Q: The target is a DUF4296 domain-containing protein from unclassified Ignavibacteria.

Target sequence: MIIKHFYSTFKLIFLVFTLYFSFGCNQNKIIEEEKFVKIYTDIIIAKETISGITLSSDTVLQRVLVKHNVSIEDYKATIQYYNQDSERWEKFFAKAIANLEKKRKKSAK

Starting minibinder: DEERRFDRLLDRLRLIRALLRIIRERLPPDKFRRLVEALLERFGPPGGPPPPEDPYVALKELVFEDDDEDEFERRFERVFDEVA

The two are predicted to dock like this:
């Protein structure tokens, strides 16, 4: 009798935890590489543009992430993903160089 | 002026890519990861986890094999000074 009430209460608590966990568990999304490269190039261009003004690195990062509609959690998870394999970082910087070369050409016109 | 800023950024990125290649070619994967994290914390996308050590020190320890520690320091500093 008491065991049945405890079991029913435990099932209810477990169900509540399961529902709460499901709603609160958003796995961080890895940012698509082209977008991640654009975020990075925007950051470094912004930092070079404002280098004569004392702005924190966090302020520049936050502004660029808002522009691209990307959470800081997804951004940090993406860095961790790239840290797992050196080839990922090499490809990333190759694309960043290409994007900056494109922007430099447009600026020269 | 804007073109000079892009040229400086491009030189920096090309240097970072070249350093990542050197690290990858010379070091085992576990030591490579530590050095890459240190290098990228200083020069890469901001907001990653902090590295356990200064990238200059880490590269010196892992790449330095011979008696000429001063030669490594001169080469390393020369490479990074081109970006600054």
């Amino acid at each position: 009798m008491i065991i049945k009430h405890f079991y029913s209460t435990f099932k209810l608590i477990f169900l509540v935890f399961t529902l709460y966990f499901s709603f609160g568990c958003n796995q961080n999304k890895i940012i698509e590489e082209e977008k991640f490269v654009k975020i990075y190039t925007d950051i470094i261009i912004a930092k070079e543009t404002i280098s004569g003004i004392t702005l924190s690195s966090d302020t520049v990062l936050q502004r660029v992430l808002v522009k691209h509609n990307v959470s800081i959690e997804d951004y940090k998870a993406t860095i961790q993903y790239y840290n797992q394999d050196s080839e990922r970082w090499e490809k990333f910087f190759a694309k960043a160089i290409a994007n900056l070369e494109k922007k430099r050409k447009k600026s020269a016109k | 002026d804007e073109e000079r800023r892009f040229d400086r950024l491009l030189d920096r990125l090309r240097l970072i890519r070249a350093l990542l290649r050197i690290i990858r070619e010379r070091l085992p994967p576990d030591k490579f990861r530590r050095l890459v994290e240190a290098l990228l914390e200083r020069f890469g996308p901001p907001g990653g986890p902090p590295p356990p050590e200064d990238p200059y020190v880490a590269l010196k320890e892992l790449v330095f094999e011979d008696d000429d520690e001063d030669e490594f320091e001169r080469r390393f500093e020369r490479v990074f000074d081109e970006v600054a």

A: All structures and outcomes here are computed, so real binding may differ.

Q: Round 1 edits the binder with D to S at position 7 and R to Q at position 12. Is this a better binder?

A: No, they are predicted to be on par, so the starting sequence remains the working design. These first-helix residues give up salt bridges to target R104 and E48, respectively. Binder E3 picks up R104, which may compensate.

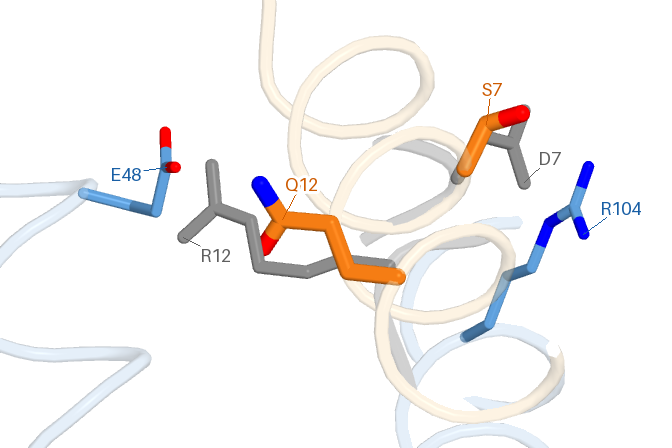
D to S at position 7 and R to Q at position 12 near target R104 and E48, with old side chains gray, new ones orange and target residues blue. Dashes in these pictures mark polar contacts in a single prediction; the text counts only contacts that most of the models share.

Q: Should L to Y at position 10 and R to E at position 24 go into affinity maturation?

A: No, they are predicted to undermine binding, and the binder cannot be placed reliably. L10 lies against target I97, L100 and E101, while R24 pairs with target E87 and E90. Crowding by tyrosine or repulsion between acids could be responsible.

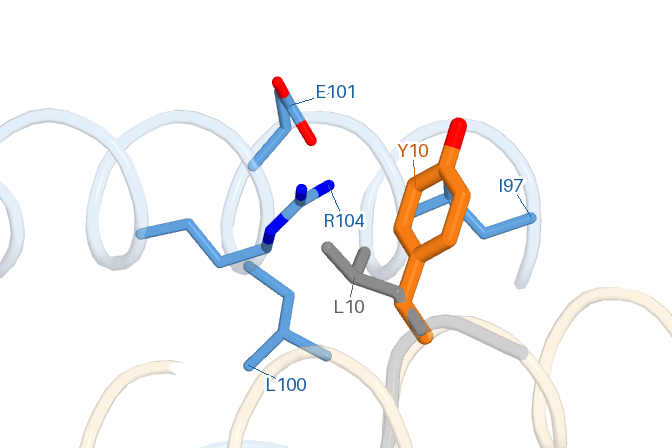
L to Y at position 10, with target I97, L100, E101 and R104.

Q: Are R to L at position 5 and L to V at position 40 a gain or a loss?

A: A predicted gain, and both enter the working design. L5 rests against target E48, as arginine did. On the second helix, the smaller V40 keeps target W89 but loses F93. These contacts explain little, and neither edit can take sole credit.

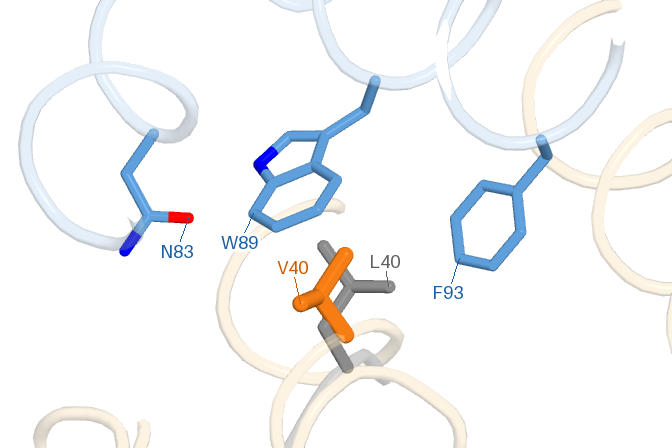
L to V at position 40, with target N83, W89 and F93.

Q: Does affinity rise or fall with L to F at position 9, F to Q at position 32 and P to A at position 46?

A: Predicted affinity falls sharply, with no trustworthy pose, so all are dropped. In the working design, L9 fits against target I44, I45 and E48, F32 meets target S86, and loop residue P46 touches target I43. An oversized ring or a looser loop might be at fault.

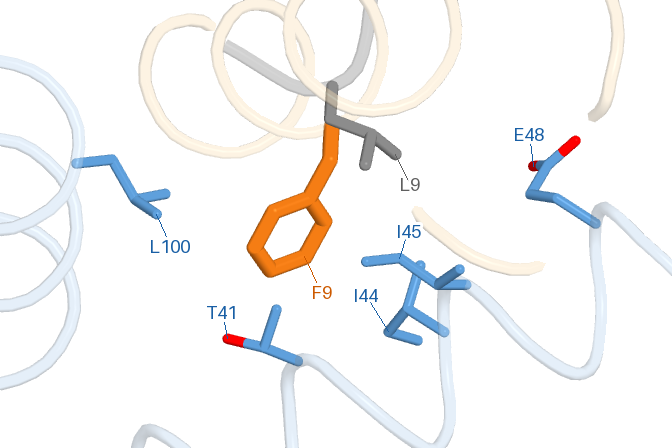
L to F at position 9, with target T41, I44, I45, E48 and L100.

Q: Does P to K at position 45 leave less affinity than the working design has?

A: No, it is predicted to hold more, and the edit stays. The loop proline lay among target F36, Y40, Y75, W89 and F92, whereas lysine finds no lasting partner. Binder D54 and Y56 now reach target N83, so the benefit may come from a shift in pose.

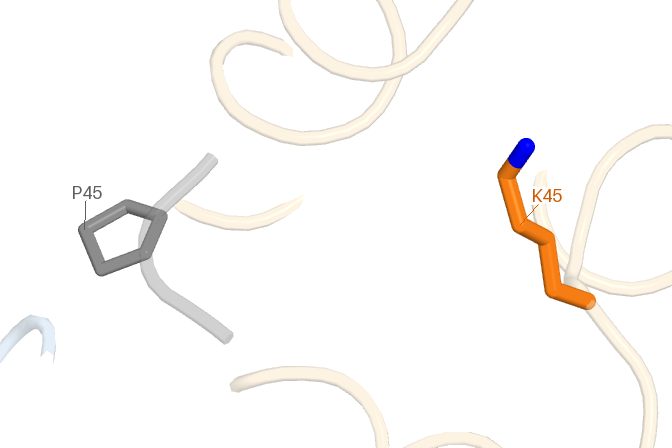
P to K at position 45, with the old binder overlaid on the new pose and no target residue close enough to draw.

Q: Do R to K at position 14 and R to H at position 21 make a better binder?

A: No, the prediction puts them level, and neither is kept. K14 preserves the contact with target I97 and the salt bridge to target E101, suggesting either positive side chain serves. H21 stays against target E90 and adds a hydrogen bond.

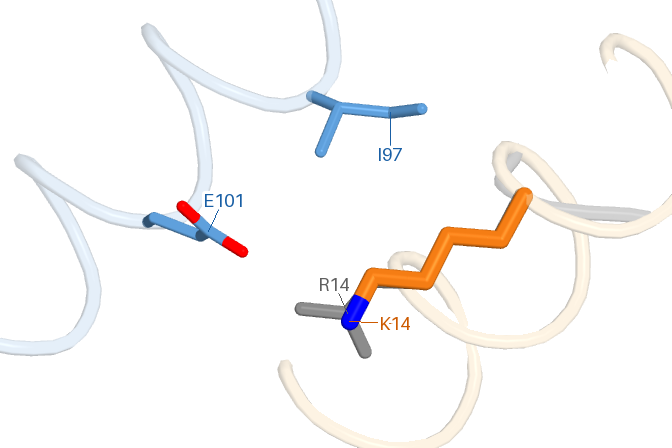
R to K at position 14, with target I97 and E101.

Q: Should F to Y at position 6, L to I at position 20 and V to R at position 57 go forward?

A: Yes, together they are expected to boost binding, and they join the working design. Y6 keeps target I45, K103, R104 and S107 but loses L100 in this pose; its hydroxyl may suit those polar neighbours. I20 adds target S86 to its contact with F93. Position 57, on the third helix, has no stable target partner either way. The individual contributions are unresolved.

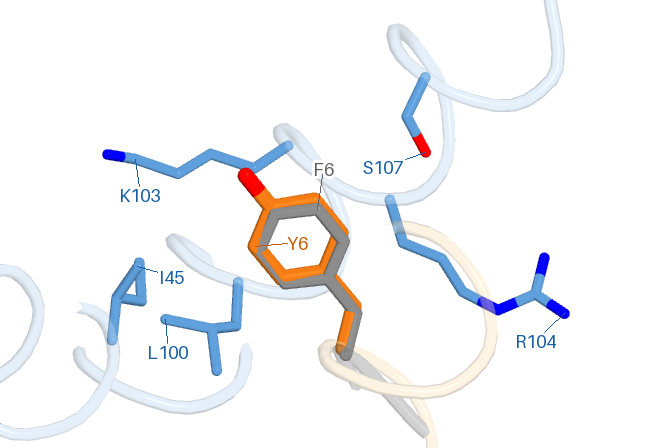
F to Y at position 6, with target I45, L100, K103, R104 and S107.

Q: Is E to R at position 25 with F to A at position 32 a gain or a loss?

A: A computed gain, so both are adopted. Neither old side chain holds the target steadily by now; R25 does not either, and A32 only grazes target S86. Binder R24 gains a hydrogen bond to S86 and binder L13 regains target L100, so the effect may be indirect.

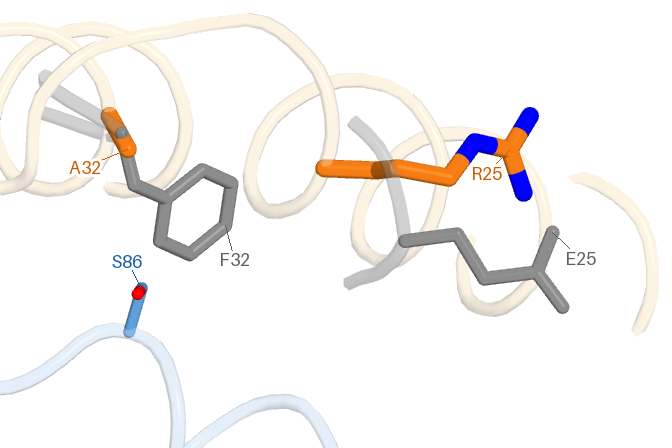
F to A at position 32 and E to R at position 25, with target S86 and the old binder overlaid on the new pose.

Q: Does I to V at position 16 gain or lose affinity?

A: Neither; predicted affinity is conserved, and I16 stays. Both side chains touch target F93, so the extra carbon appears dispensable.

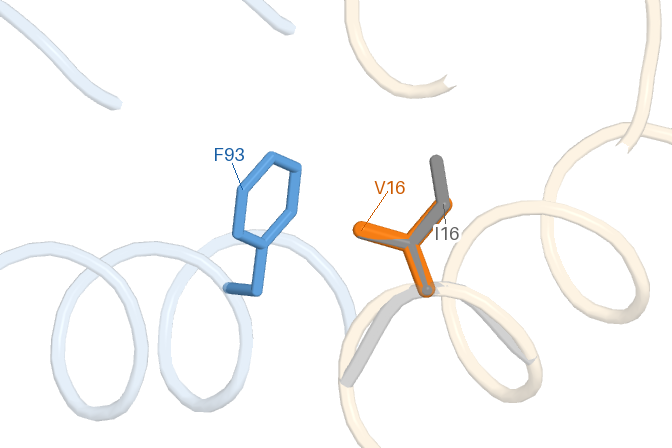
I to V at position 16, with target F93.

Q: Is less affinity retained with R to Y at position 8, L to W at position 13 and V to I at position 40?

A: No, about the same is predicted, and the working design stands. Y8 forfeits the salt bridge to target E48. W13 keeps leucine's hydrophobic surroundings, including target I44, F93 and I97, and adds T41, but binder L9 loses target I45 and E48. I40 touches target W89 and F93, as V40 now does. Gains and losses may cancel.

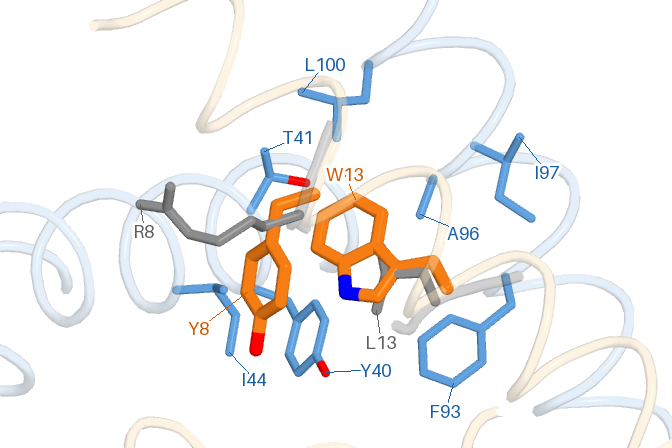
L to W at position 13 and R to Y at position 8, with target Y40, T41, I44, F93, A96, I97 and L100.

Q: Is the binder better with R to I at position 17, R to Y at position 24 and A to S at position 32?

A: No, it is modelled as comparable, so none is adopted. Like arginine, I17 covers target F93, A94 and I97, suggesting that the carbon chain matters more than the charge. Y24 loses the salt bridge to target E90 and the hydrogen bond to target S86, while S32 forms its own with S86.

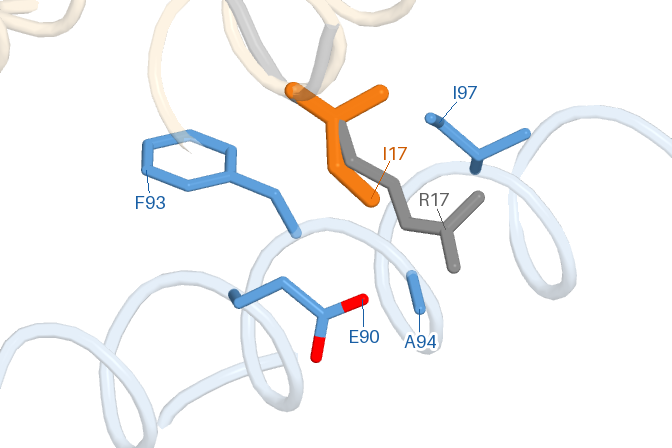
R to I at position 17, with target E90, F93, A94 and I97.

Q: Should R to Y at position 17 go forward alone?

A: It is optional, as predicted binding is unaffected, and R17 stays. The ring covers the same target patch and also reaches E90, without evident benefit.

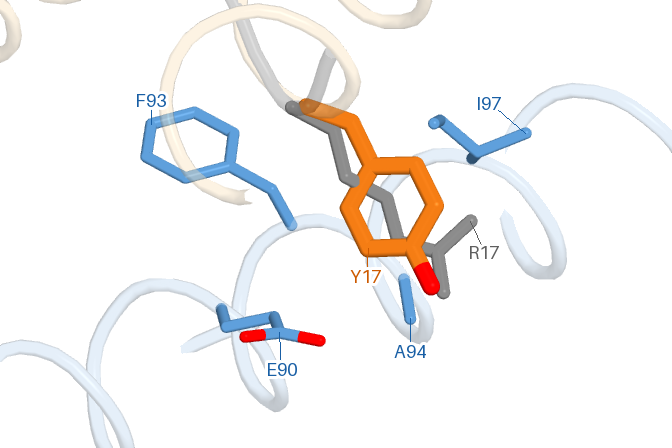
R to Y at position 17, with target E90, F93, A94 and I97.

Q: Are R to W at position 17 and R to I at position 21 a gain or a loss?

A: A wash in the prediction, so neither is kept. W17 keeps arginine's contacts and hydrogen-bonds to the backbone of target E90. I21 still touches E90 but cannot form arginine's salt bridge.

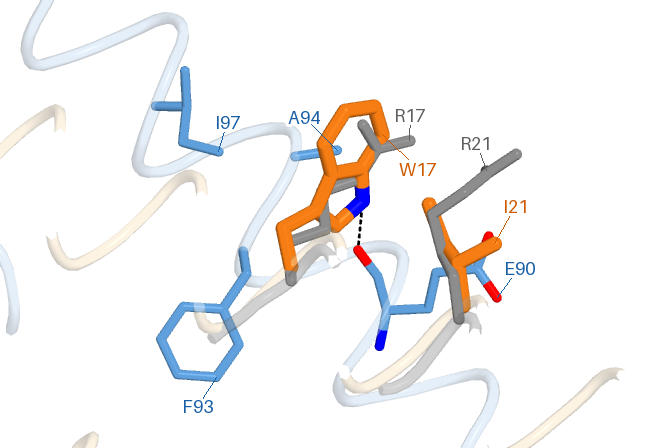
R to W at position 17 and R to I at position 21, with target E90, F93, A94 and I97.

Q: Do R to Y at position 17 and I to Y at position 20 gain or lose affinity?

A: They lose a great deal of predicted affinity and are discarded. Y17 alone is neutral, which points to Y20. It gives up isoleucine's contact with target F93 and hydrogen-bonds to the backbone of target S86, while binder V36 loses target S86 and W89. The ring probably crowds the second helix away.

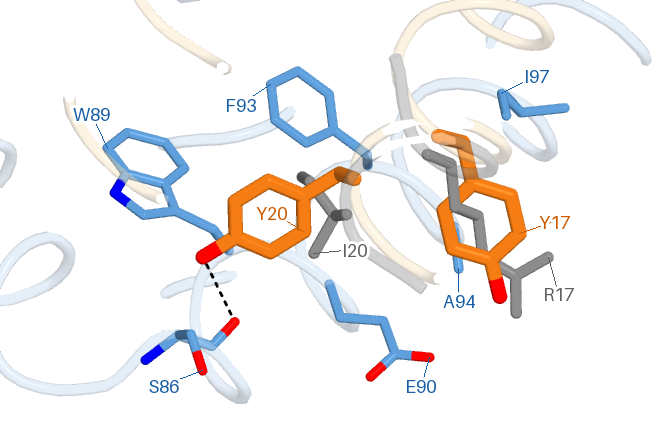
R to Y at position 17 and I to Y at position 20, with target S86, W89, E90, F93, A94 and I97.

Q: Is less affinity retained with L to Y at position 9 and V to D at position 40?

A: Yes, far less is predicted, with no dependable pose, so both are rejected. D40 would put a charge where valine meets target W89 and F93. Y9 would bring a ring to leucine's place beside target I44 and I45, echoing round 4. Either could do the damage.

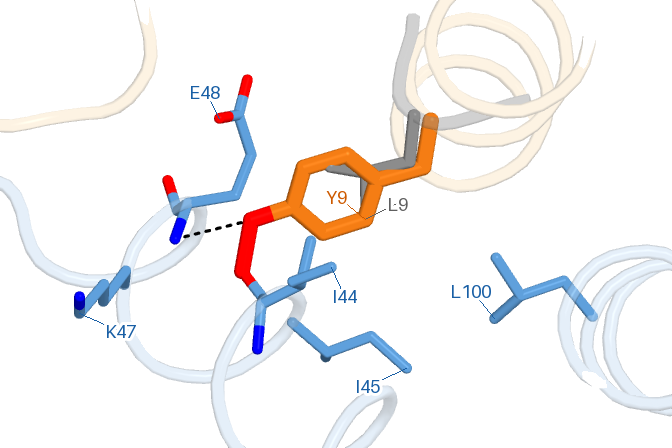
L to Y at position 9, with target I44, I45, K47, E48 and L100.

Q: Do R to Q at position 8 and E to A at position 37 give a better binder?

A: No, they are expected to be on par, and the working design is unchanged. Q8 only brushes target E48, so arginine's salt bridge again looks expendable. A37 touches target N83, as glutamate does.

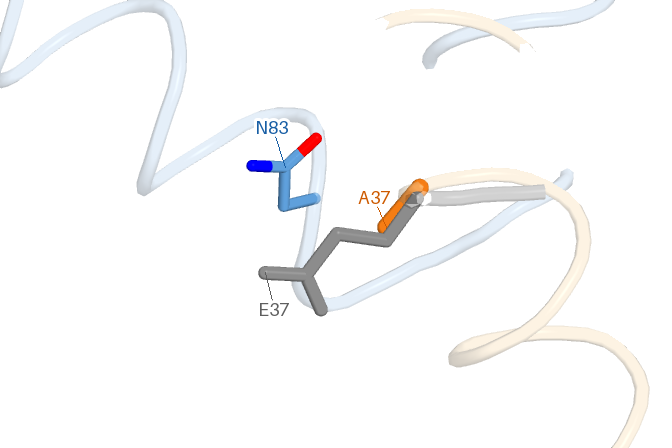
E to A at position 37, with target N83.

Q: Should L to Y at position 5, R to Y at position 24 and E to L at position 37 go forward?

A: No, they are predicted to weaken binding severely. Y5 keeps leucine's contacts with target E48 and T49. Y24 retains target S86 but loses E87 and E90, and L37 loses target N83. Y24 is tolerated in round 11, so the other edits or the combination may be responsible.

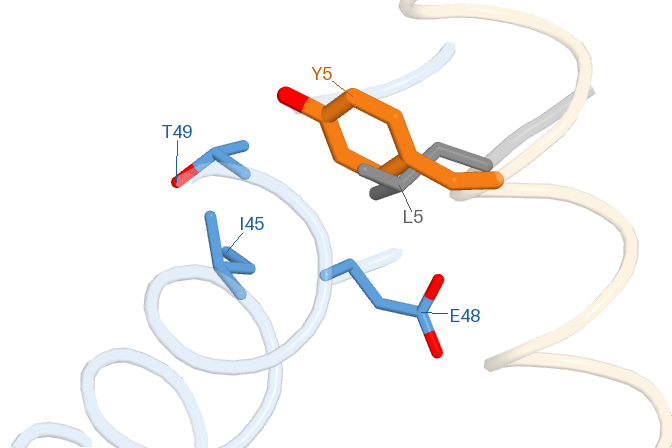
L to Y at position 5, with target I45, E48 and T49.

Q: Are R to K at position 21 and V to I at position 40 a gain or a loss?

A: Neither, by prediction, so they are left out. K21 touches target E90 without arginine's salt bridge, and I40 matches valine against target W89 and F93.

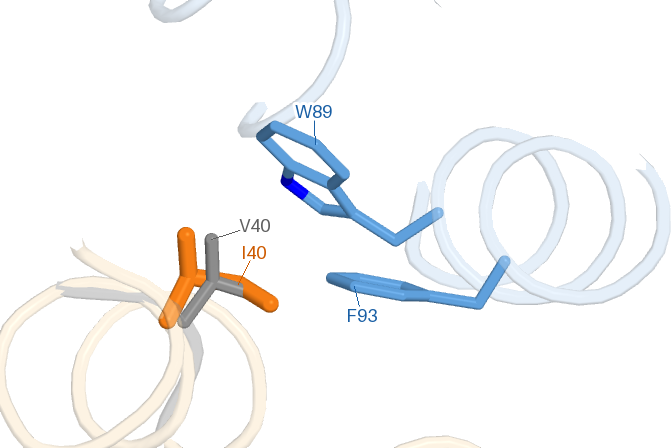
V to I at position 40, with target W89 and F93.

Q: Which design is best overall, and what does this target want?

A: The working design from round 8, predicted to bind far better than the start. It carries L5, Y6, I20, R25, A32, V40, K45 and R57.

Final sequence: DEERLYDRLLDRLRLIRALIRIIRRRLPPDKARRLVEALVERFGKPGGPPPPEDPYRALKELVFEDDDEDEFERRFERVFDEVA

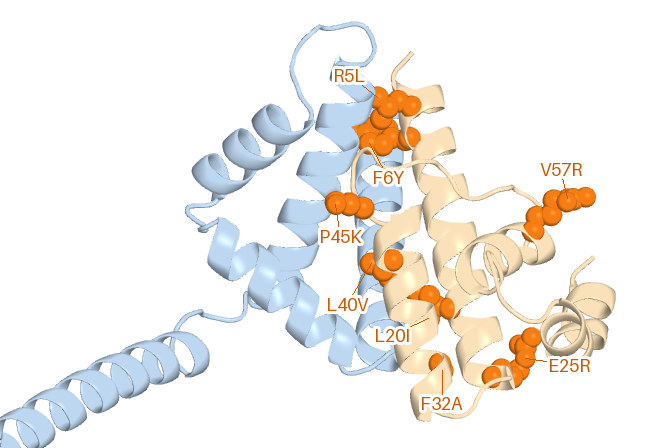
The final complex, with the target pale blue, the binder pale orange and side chains that differ from the start as orange spheres.

The predictions favor a hydrophobic stripe on the binder's first helix: an aromatic at position 6, leucines at 9, 10 and 13, and a compact branched residue at 20. It covers target I44, I45, F93, I97 and L100. Valine or isoleucine at binder position 40 suits target W89 and F93, with a small residue at 32 and lysine rather than proline at 45. Binder position 17 accepts varied side chains with enough carbon to cover target F93, A94 and I97.

Positive residues at binder positions 8, 14, 21 and 24 complement target E48, E101 and E90, though several of these salt bridges appear dispensable. The clearest thing to avoid is tyrosine at binder position 20. Rings at 5, 9 or 10, acids at 24 or 40, glutamine at 32, leucine at 37 and alanine at 46 also warrant caution, although each appears only alongside other edits in designs predicted to bind worse.